# Side-chain changes in a helical minibinder against acetyl-coenzyme A synthetase

A lone cysteine lies on a strand in the middle of the target site, beside a hydrophobic surface bordered by tyrosines and charged side chains. The target is bacterial acetyl-coenzyme A synthetase, represented by a sequence that may be a single domain of the enzyme, and its partner is a 73-residue minibinder. All structures and binding outcomes here are computed, and only experiments could confirm them.

Target sequence: MELPYVLECGISGAPDDIRGQVIKASIVLTAGTEGTDALKEEIQEYVKTHTAPYKYPRIVEFRESLPKTTSGKIMRRLL

Starting binder: MSREEIDKLLEKLFKQAAEDNKEIDKAFEVLTERKKGGKGKSKELEEDEELFLDAMERNQVIMINIMRLRKES

Predicted structure:
Amino acid sequence: MELPYVLECGISGAPDDIRGQVIKASIVLTAGTEGTDALKEEIQEYVKTHTAPYKYPRIVEFRESLPKTTSGKIMRRLL
Amino acid sequence: MSREEIDKLLEKLFKQAAEDNKEIDKAFEVLTERKKGGKGKSKELEEDEELFLDAMERNQVIMINIMRLRKES
């Protein structure tokens, strides 16, 4: 399934209810999608209102790629 | 993309999002119960956190694509 706007996402941190931390989303966009501050705010609001408050990322970062192990697993400690 | 292509993709993404959100809710419940049990740095807690984060990563991709596709329609 080809995704038109977001290719992959790394989630780091933890829900505040569990560890007193915040969730950070590190997002790789498609080449045709502009990574603006407005888009970050839209993502945060959309997740908060369409899923649950504990799921929304307090921090959103756009990246060209995610750091991965040789086996292909996202290295969350580097996010 | 045609309107028909957008609608077919949204149908697939909504179904996937529903499955991912149920998995996230289950994983969150497990983490909440494990915190109450006082197993802060156990191997089981780390494994359950990994499952939670894996499901979150899949769901975030899907949800953001849904958000943008709906603005296109």
């Amino acid at each position: 399934m080809e995704l038109p706007y977001v290719l992959e996402c790394g989630i780091s941190g933890a829900p505040d209810d569990i560890r007193g931390q915040v969730i950070k989303a590190s997002i790789v966009l498609t080449a045709g999608t502009e990574g603006t501050d407005a888009l970050k705010e839209e993502i945060q609001e959309y997740v908060k209102t369409h899923t649950a408050p504990y799921k929304y990322p307090r921090i959103v970062e756009f990246r060209e790629s995610l750091p991965k192990t040789t086996s292909g697993k996202i290295m969350r400690r580097l996010l | 993309m045609s309107r028909e292509e957008i609608d077919k993709l949204l149908e697939k993404l909504f179904k996937q999002a529903a499955e991912d959100n149920k998995e996230i809710d289950k994983a969150f419940e497990v983490l909440t119960e494990r915190k109450k049990g006082g197993k802060g740095k156990s191997k089981e807690l780390e494994e359950d956190e990994e499952l939670f984060l894996d499901a979150m990563e899949r769901n975030q991709v899907i949800m953001i694509n849904i958000m943008r596709l709906r603005k296109e329609s």

In the starting model, the binder's second helix runs from target Arg76, past the strand carrying Cys9 and Ile11, to Tyr5 and Glu42. Its first helix meets the target's N-terminus, Tyr54 and Lys55. Each trial alters the current lead, meaning the best design so far, and is judged against it.

## Trial 1: L53A and E57Y

With L53A and E57Y, the design is predicted to bind far worse than the starting binder, which stays the current lead. Binder Leu53 originally rests against target Ile11 and Arg76. Binder Glu57 lies along the target strand from Cys9 to Ile11, hydrogen-bonds to the Ile11 backbone and forms a salt bridge with Arg76. The variant cannot be placed reliably on the target. A tyrosine ring may be too bulky so close to the strand, although the paired changes prevent a firm attribution.

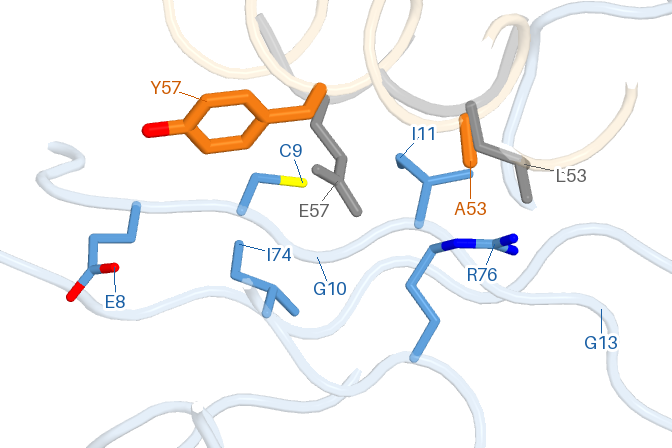
E57Y and L53A beside target Cys9, Gly10, Ile11 and Arg76, with old side chains in gray, new ones in orange and target residues in blue. Only one of the repeated predictions is pictured each time, with dashes for its possible hydrogen bonds; the discussion ignores those that don't recur across predictions.

## Trial 2: F28W, E50W and R70Y

The combination of F28W, E50W and R70Y is predicted to bind far worse. Binder Phe28 touches target Pro15, Asp17, Ile18 and Tyr54, whereas Trp28 keeps only Tyr54. Binder Glu50 forms salt bridges with target Lys73 and Arg76, which Trp50 merely brushes, and Tyr70 loses the arginine's faint contact with target Tyr46. Removing an acid from this basic patch is a plausible cost, though the loop contacts lost at position 28 could also contribute.

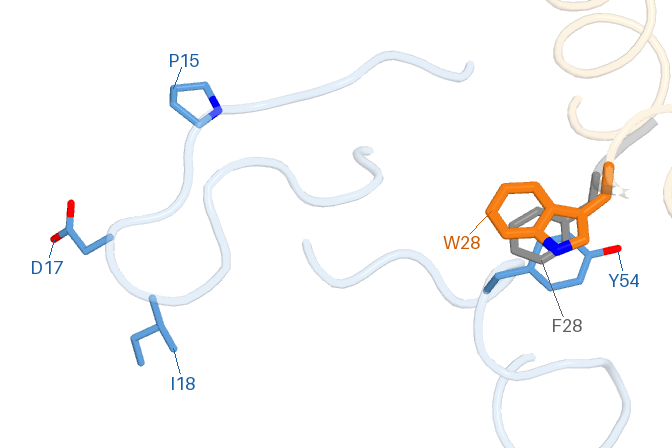
F28W with target Pro15, Asp17, Ile18 and Tyr54.

## Trial 3: N65L and L69T

Predicted binding is worse after N65L and L69T. The amide of binder Asn65 hydrogen-bonds to the backbone of target Tyr5 and Val6. Leucine sits against target Leu3, Pro4 and Tyr5 but cannot supply those bonds. Binder Thr69 only grazes target Tyr5, where Leu69 covered both Pro4 and Tyr5, and the first helix loses contacts with target Met1 and Pro4. Together, the changes appear to loosen the hold on the target's N-terminal loop, despite new contacts with target Tyr46.

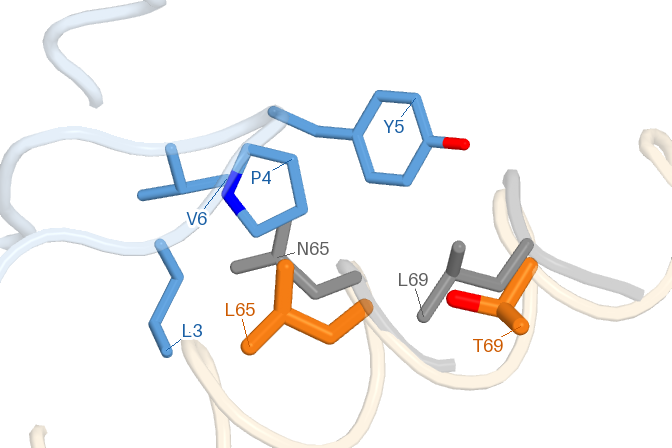
N65L and L69T with target Leu3, Pro4, Tyr5 and Val6.

## Trial 4: F28I, Q60M and K71R

F28I, Q60M and K71R leave predicted binding about the same and are not carried forward. Binder Gln60 hydrogen-bonds to the backbone of target Lys55. Methionine gives up that bond but reaches target Val47 and Pro57, so hydrophobic contact may offset the polar loss. Binder Arg71 preserves the salt bridge with target Glu42. Binder Ile28 touches only target Tyr54, suggesting that the phenylalanine's loop contacts are dispensable.

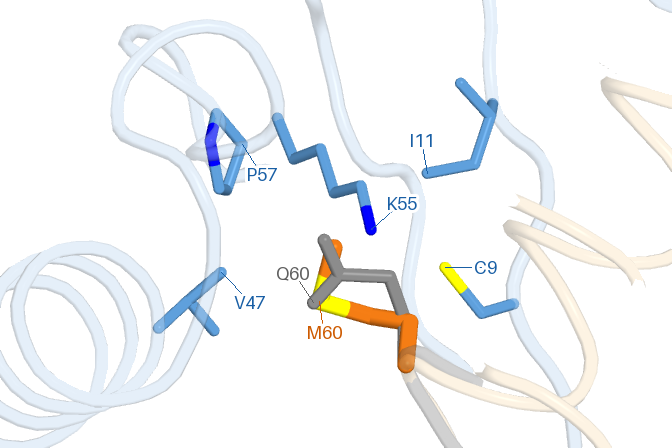
Q60M among target Cys9, Ile11, Val47, Lys55 and Pro57.

## Trial 5: K12R and N59F

The design carrying K12R and N59F is predicted to bind better and becomes the current lead. Binder Asn59 scarcely reaches target Thr51, whereas Phe59 settles against it. Binder Arg12 has less contact with target Met1 than the lysine had, and binder Met56 and Met63 lose touch with target Ile11 and Thr51, respectively. A ring covering the partly nonpolar threonine is the most visible explanation, but neither change is tested alone.

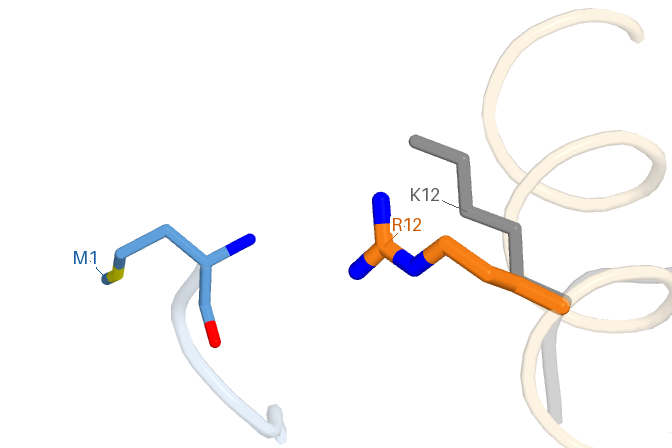
K12R beside target Met1.

## Trial 6: I24V and D54S

Adding I24V and D54S gives better predicted binding, and both pass into the current lead. Binder Val24 retains the isoleucine's contacts with target Tyr54 and Lys55. Binder Ser54 gives up the aspartate's salt bridge with target Arg76, while binder Glu50 switches from target Lys73 to Arg76. Binder Phe59 also gains contact with target Lys55. The arginine thus acquires a replacement partner, which may explain why the lost charge is tolerated, although the source of the gain remains unclear.

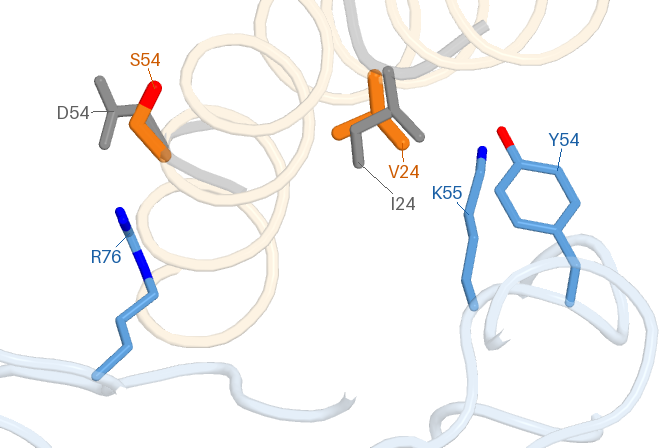
I24V and D54S with target Tyr54, Lys55 and Arg76.

## Trial 7: L53M and Q60R

L53M together with Q60R is predicted to bind far worse. In the current lead, binder Leu53 contacts target Ile11 and Arg76, and binder Gln60 sits against target Cys9 while bonding to the Lys55 backbone. No dependable arrangement emerges for the variant. One possibility is that a long, charged arginine fits poorly into the largely nonpolar surroundings of position 60, though the methionine may share responsibility.

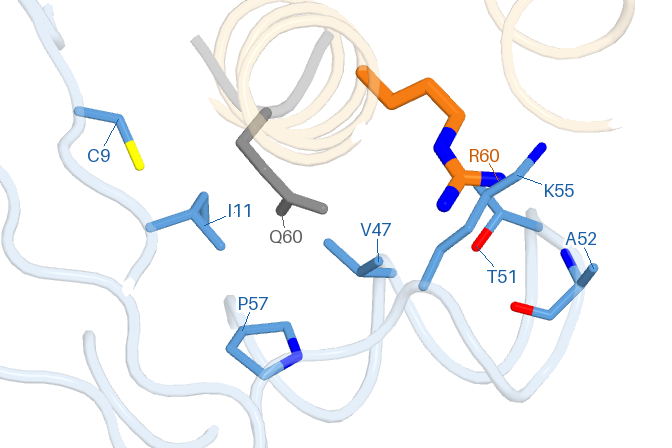
Q60R, laid onto the earlier design's pose, with target Cys9, Ile11, Val47, Thr51, Lys55 and Pro57.

## Trial 8: E57D and V61I

Predicted binding is essentially unchanged by E57D and V61I, so the current lead stands. The shorter binder Asp57 still bonds to the backbone of target Ile11 and pairs with Arg76, although it no longer packs against Ile11. Binder Ile61 meets target Val6, Glu8 and Cys9, just as valine does. Both changes conserve the local chemistry, which probably accounts for the even result.

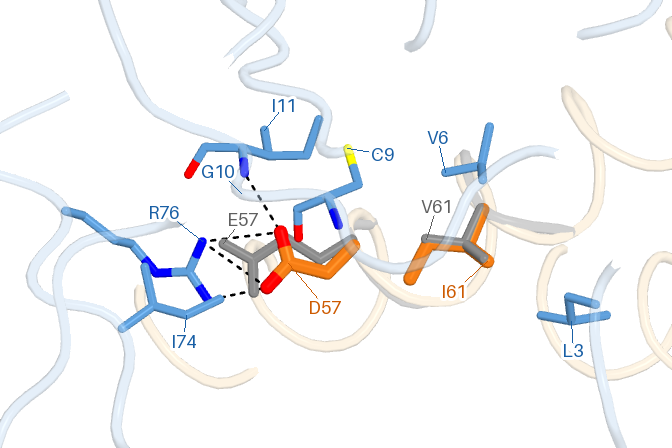
E57D and V61I with target Val6, Cys9, Gly10, Ile11 and Arg76.

## Trial 9: F28H, L53H and R68M

A variant with F28H, L53H and R68M is predicted to bind about as well as the current lead and is not retained. Binder His28 keeps the contact with target Tyr54, by now the phenylalanine's only partner, and binder His53 keeps those with target Ile11 and Arg76. Binder Met68 lies against target Tyr5 and Leu39, as arginine does, and adds Thr33. This suggests that the long aliphatic stem at position 68 matters more than its charge.

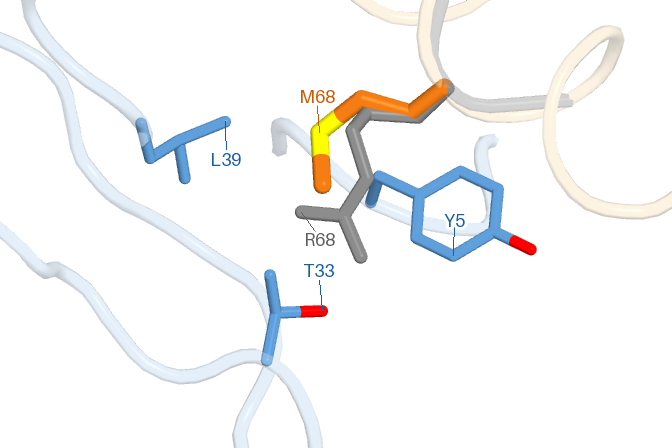
R68M with target Tyr5, Thr33 and Leu39.

## Trial 10: L9H, E49Q and L53F

After L9H, E49Q and L53F, the binder is predicted to bind far worse. Binder His9 exchanges the leucine's hydrophobic contact with target Pro4 for contact and a backbone hydrogen bond with target Glu2. Neither residue at binder position 49 engages the target steadily. Binder Phe53 keeps target Ile11 and Arg76 and adds Ser12, while binder Glu72 leaves target Tyr5. These modest shifts do not readily explain so large a decline.

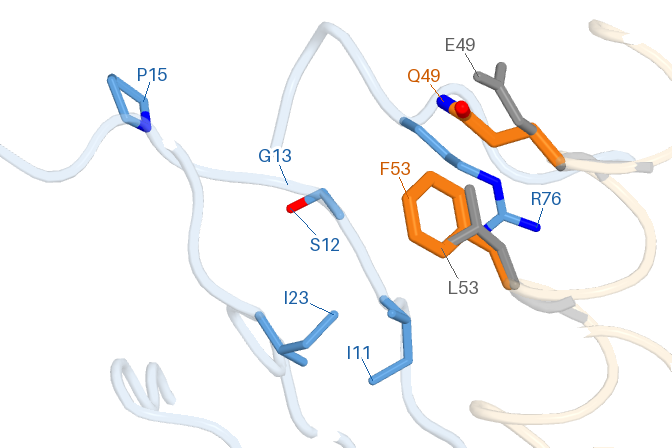
L53F and E49Q with target Ile11, Ser12, Pro15, Ile23 and Arg76.

## Trial 11: E50L and I66A

E50L and I66A make predicted binding far worse. Binder Leu50 cannot replace the glutamate's salt bridge with target Arg76, and binder Ala66 loses a marginal contact with target Tyr46. Elsewhere, binder Val24 and Phe52 part from target Tyr54, and binder Leu9 from target Pro4. As in trial 2, a large decline accompanies a hydrophobic replacement of Glu50, which implicates the acid without isolating it.

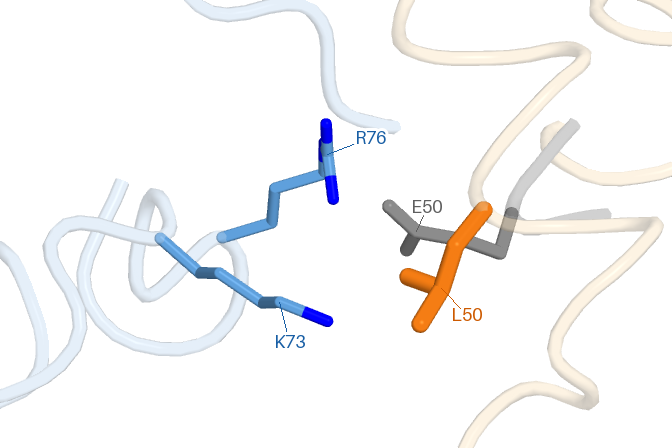
E50L with target Lys73 and Arg76.

## Trial 12: D25N and K35L

With D25N and K35L, predicted binding holds level, and neither change is kept. Binder Asp25 hydrogen-bonds to target Tyr54 and forms a salt bridge with Lys55. Asparagine hydrogen-bonds to both, so a neutral polar group appears sufficient here. Binder position 35 has no lasting target contact in either the current lead or the variant.

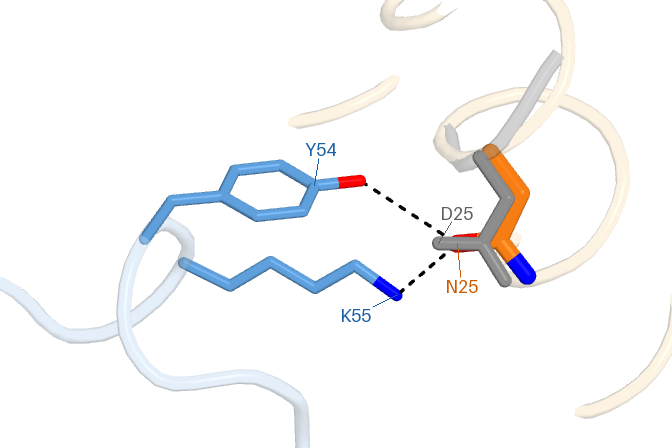
D25N with target Tyr54 and Lys55.

## Trial 13: L53K, F59H and Q60N

The changes L53K, F59H and Q60N yield a design predicted to bind far worse. In the current lead, Leu53 meets target Ile11 and Arg76, Phe59 covers target Thr51 and Lys55, and Gln60 bonds to the target's Lys55 backbone. The variant's placement is too uncertain to assign new contacts. Lysine might be repelled by Arg76, histidine offers less nonpolar surface, and asparagine may fall short of the backbone, but these possibilities cannot be separated.

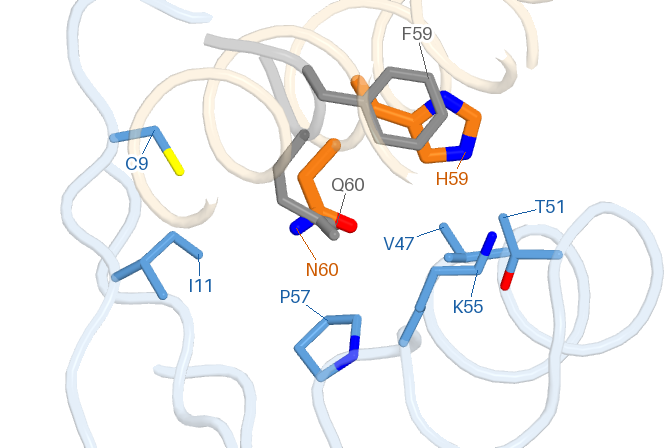
Q60N and F59H with target Cys9, Val47, Thr51, Lys55 and Pro57.

## Trial 14: L53A, E57G and E72Q

L53A, E57G and E72Q make little difference to predicted binding, leaving the current lead in place. Binder Ala53 still touches target Ile11 and Arg76, but Gly57 loses the glutamate's hydrogen bond and salt bridge to those residues. Binder Gln72 hydrogen-bonds to target Tyr5, which Glu72 simply rests against, and binder Leu69 regains target Pro4. These gains may compensate. Since L53A also appears in trial 1, the bulk of Tyr57 becomes a likelier cause of that decline than the missing glutamate.

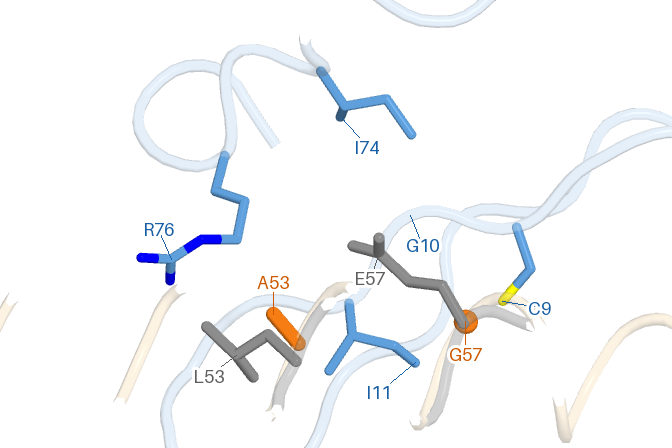
E57G and L53A with target Cys9, Gly10, Ile11, Ile74 and Arg76.

## Trial 15: K35R and I62F

The pair K35R and I62F is predicted to bind much like the current lead and is set aside. Binder Ile62 only skims target Leu3, whereas Phe62 lies against both Met1 and Leu3. Binder position 35 stays unengaged. Binder Arg68 gains a salt bridge with target Glu42, while binder Phe59 loses target Lys55. Extra coverage of the target's N-terminus brings no evident net benefit.

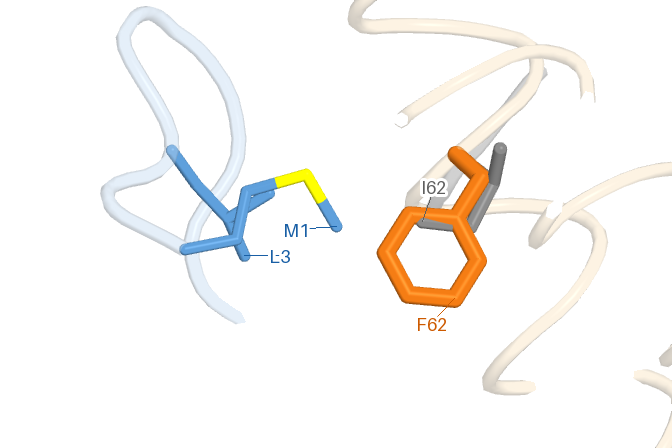
I62F with target Met1 and Leu3.

## Trial 16: A17R, F28H and M63V

Predicted binding is better with A17R, F28H and M63V, and all three enter the current lead. Binder Val63 keeps the methionine's contact with target Tyr46 and adds Thr51, suggesting that a compact, branched side chain suits this spot. Binder His28 stays against target Tyr54. Binder Arg17, like the alanine, makes no steady target contact, although binder Arg12 now settles on target Met1. Valine offers the most direct explanation, but its contribution is not isolated.

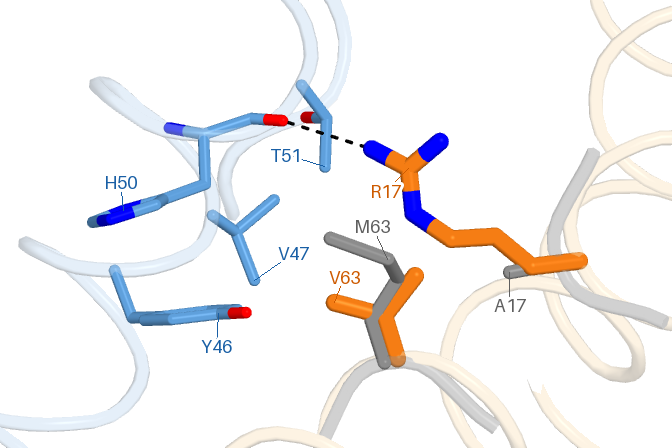
M63V and A17R, shown with target Tyr46, Val47, His50 and Thr51.

## Trial 17: I64L and R70E

I64L and R70E produce no clear shift in predicted binding and are not adopted. Binder Leu64 keeps the isoleucine's contacts with target Val6 and Ile43 and adds Ile27, while binder Val61 loses target Val6. Binder Glu70 just reaches target Tyr46, where arginine had no stable contact. The hydrophobic patch facing position 64 seems to accept either isomer.

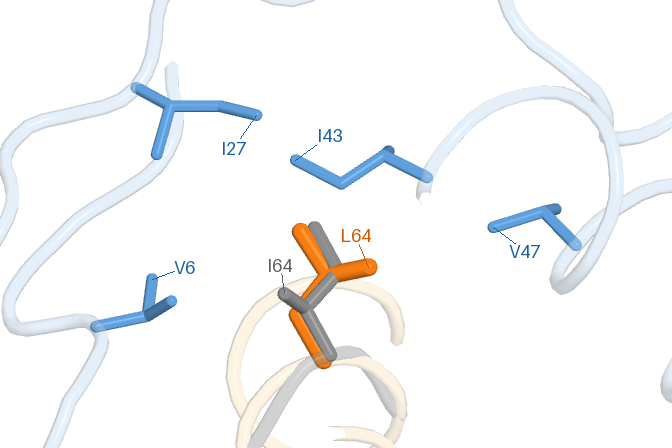
I64L with target Val6, Ile27, Ile43 and Val47.

## Trial 18: Q60M and R68F

The design with Q60M and R68F is predicted to bind about equally well, so the current lead is unchanged. Binder Met60 again trades the hydrogen bond to target Lys55 for broader nonpolar contact, here with target Cys9, Ile11, Val47 and Pro57. Binder Phe68 retains target Tyr5 and Leu39 and adds Thr33, while binder Leu9 and Arg12 lose target Met1. The gains and losses may roughly cancel.

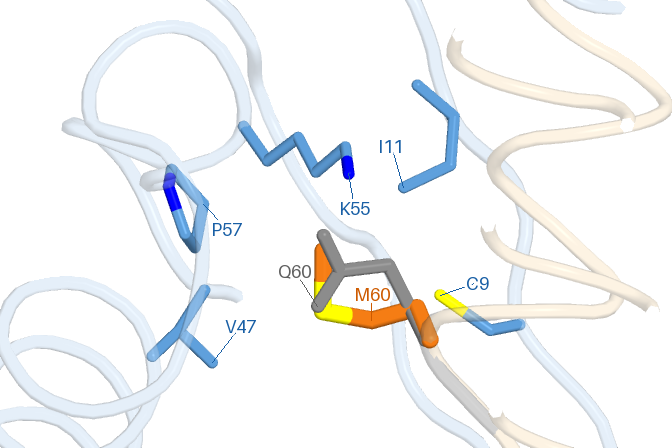
Q60M with target Cys9, Ile11, Val47, Lys55 and Pro57.

## Trial 19: D25L, I66M and R68V

Combining D25L, I66M and R68V gives far worse predicted binding. Binder Leu25 touches target Pro53 in place of the aspartate's polar bonds to Tyr54 and Lys55, and binder Asn21 and Val24 also lose that lysine. Binder Val68 reaches target Tyr5 but no longer Leu39, and position 66 remains at the fringe of target Tyr46. Given that Asn25, Met68 and Phe68 are tolerated, lost polarity at 25 and lost reach at 68 are both plausible causes.

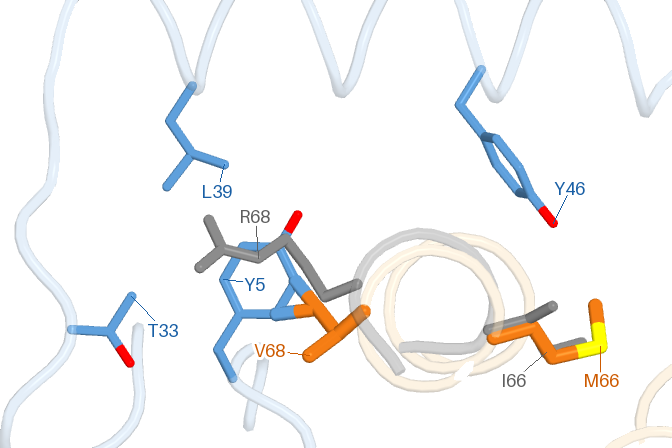
R68V and I66M with target Tyr5, Thr33, Leu39 and Tyr46.

## The design with K12R, A17R, I24V, F28H, D54S, N59F and M63V

The best design overall comes from trial 16 and includes the changes from trials 5 and 6. It is predicted to bind far better than the starting binder, and its interface is modelled with confidence.

Final binder: MSREEIDKLLERLFKQRAEDNKEVDKAHEVLTERKKGGKGKSKELEEDEELFLSAMERFQVIVINIMRLRKES

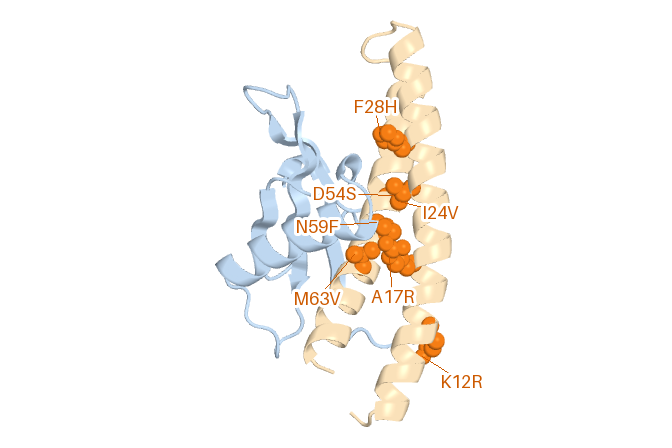
The whole final complex, with the target in pale blue, the binder in pale orange and side chains that differ from the start as orange spheres.

The predictions favor a hydrophobic face on the binder's second helix. Binder Leu53 and Met56 cover target Ile11, binder Val61 and Ile64 meet target Val6, and binder Phe59, Val63 and Met67 lie along the target helix bearing Tyr46 and Thr51. Position 68 appears to need enough length to span target Tyr5 and Leu39, which arginine, methionine and phenylalanine all provide.

Around this face, the models favor specific polar partners: an acid at binder position 50 for target Arg76, aspartate or asparagine at 25 for target Tyr54 and Lys55, and asparagine at 65 for the backbone of target Tyr5 and Val6. Binder position 60 accepts glutamine or methionine, and position 57 accepts either acid or even glycine.

Because every trial combines changes, the cautions remain inferences. The predictions argue against hydrophobic replacements at binder positions 25, 50 and 65, a bulky ring at 57, arginine or asparagine at 60, and a short side chain at 68. At position 53 they favor keeping leucine, with alanine and histidine tolerated, whereas methionine, phenylalanine and lysine appear only in designs predicted to bind far worse.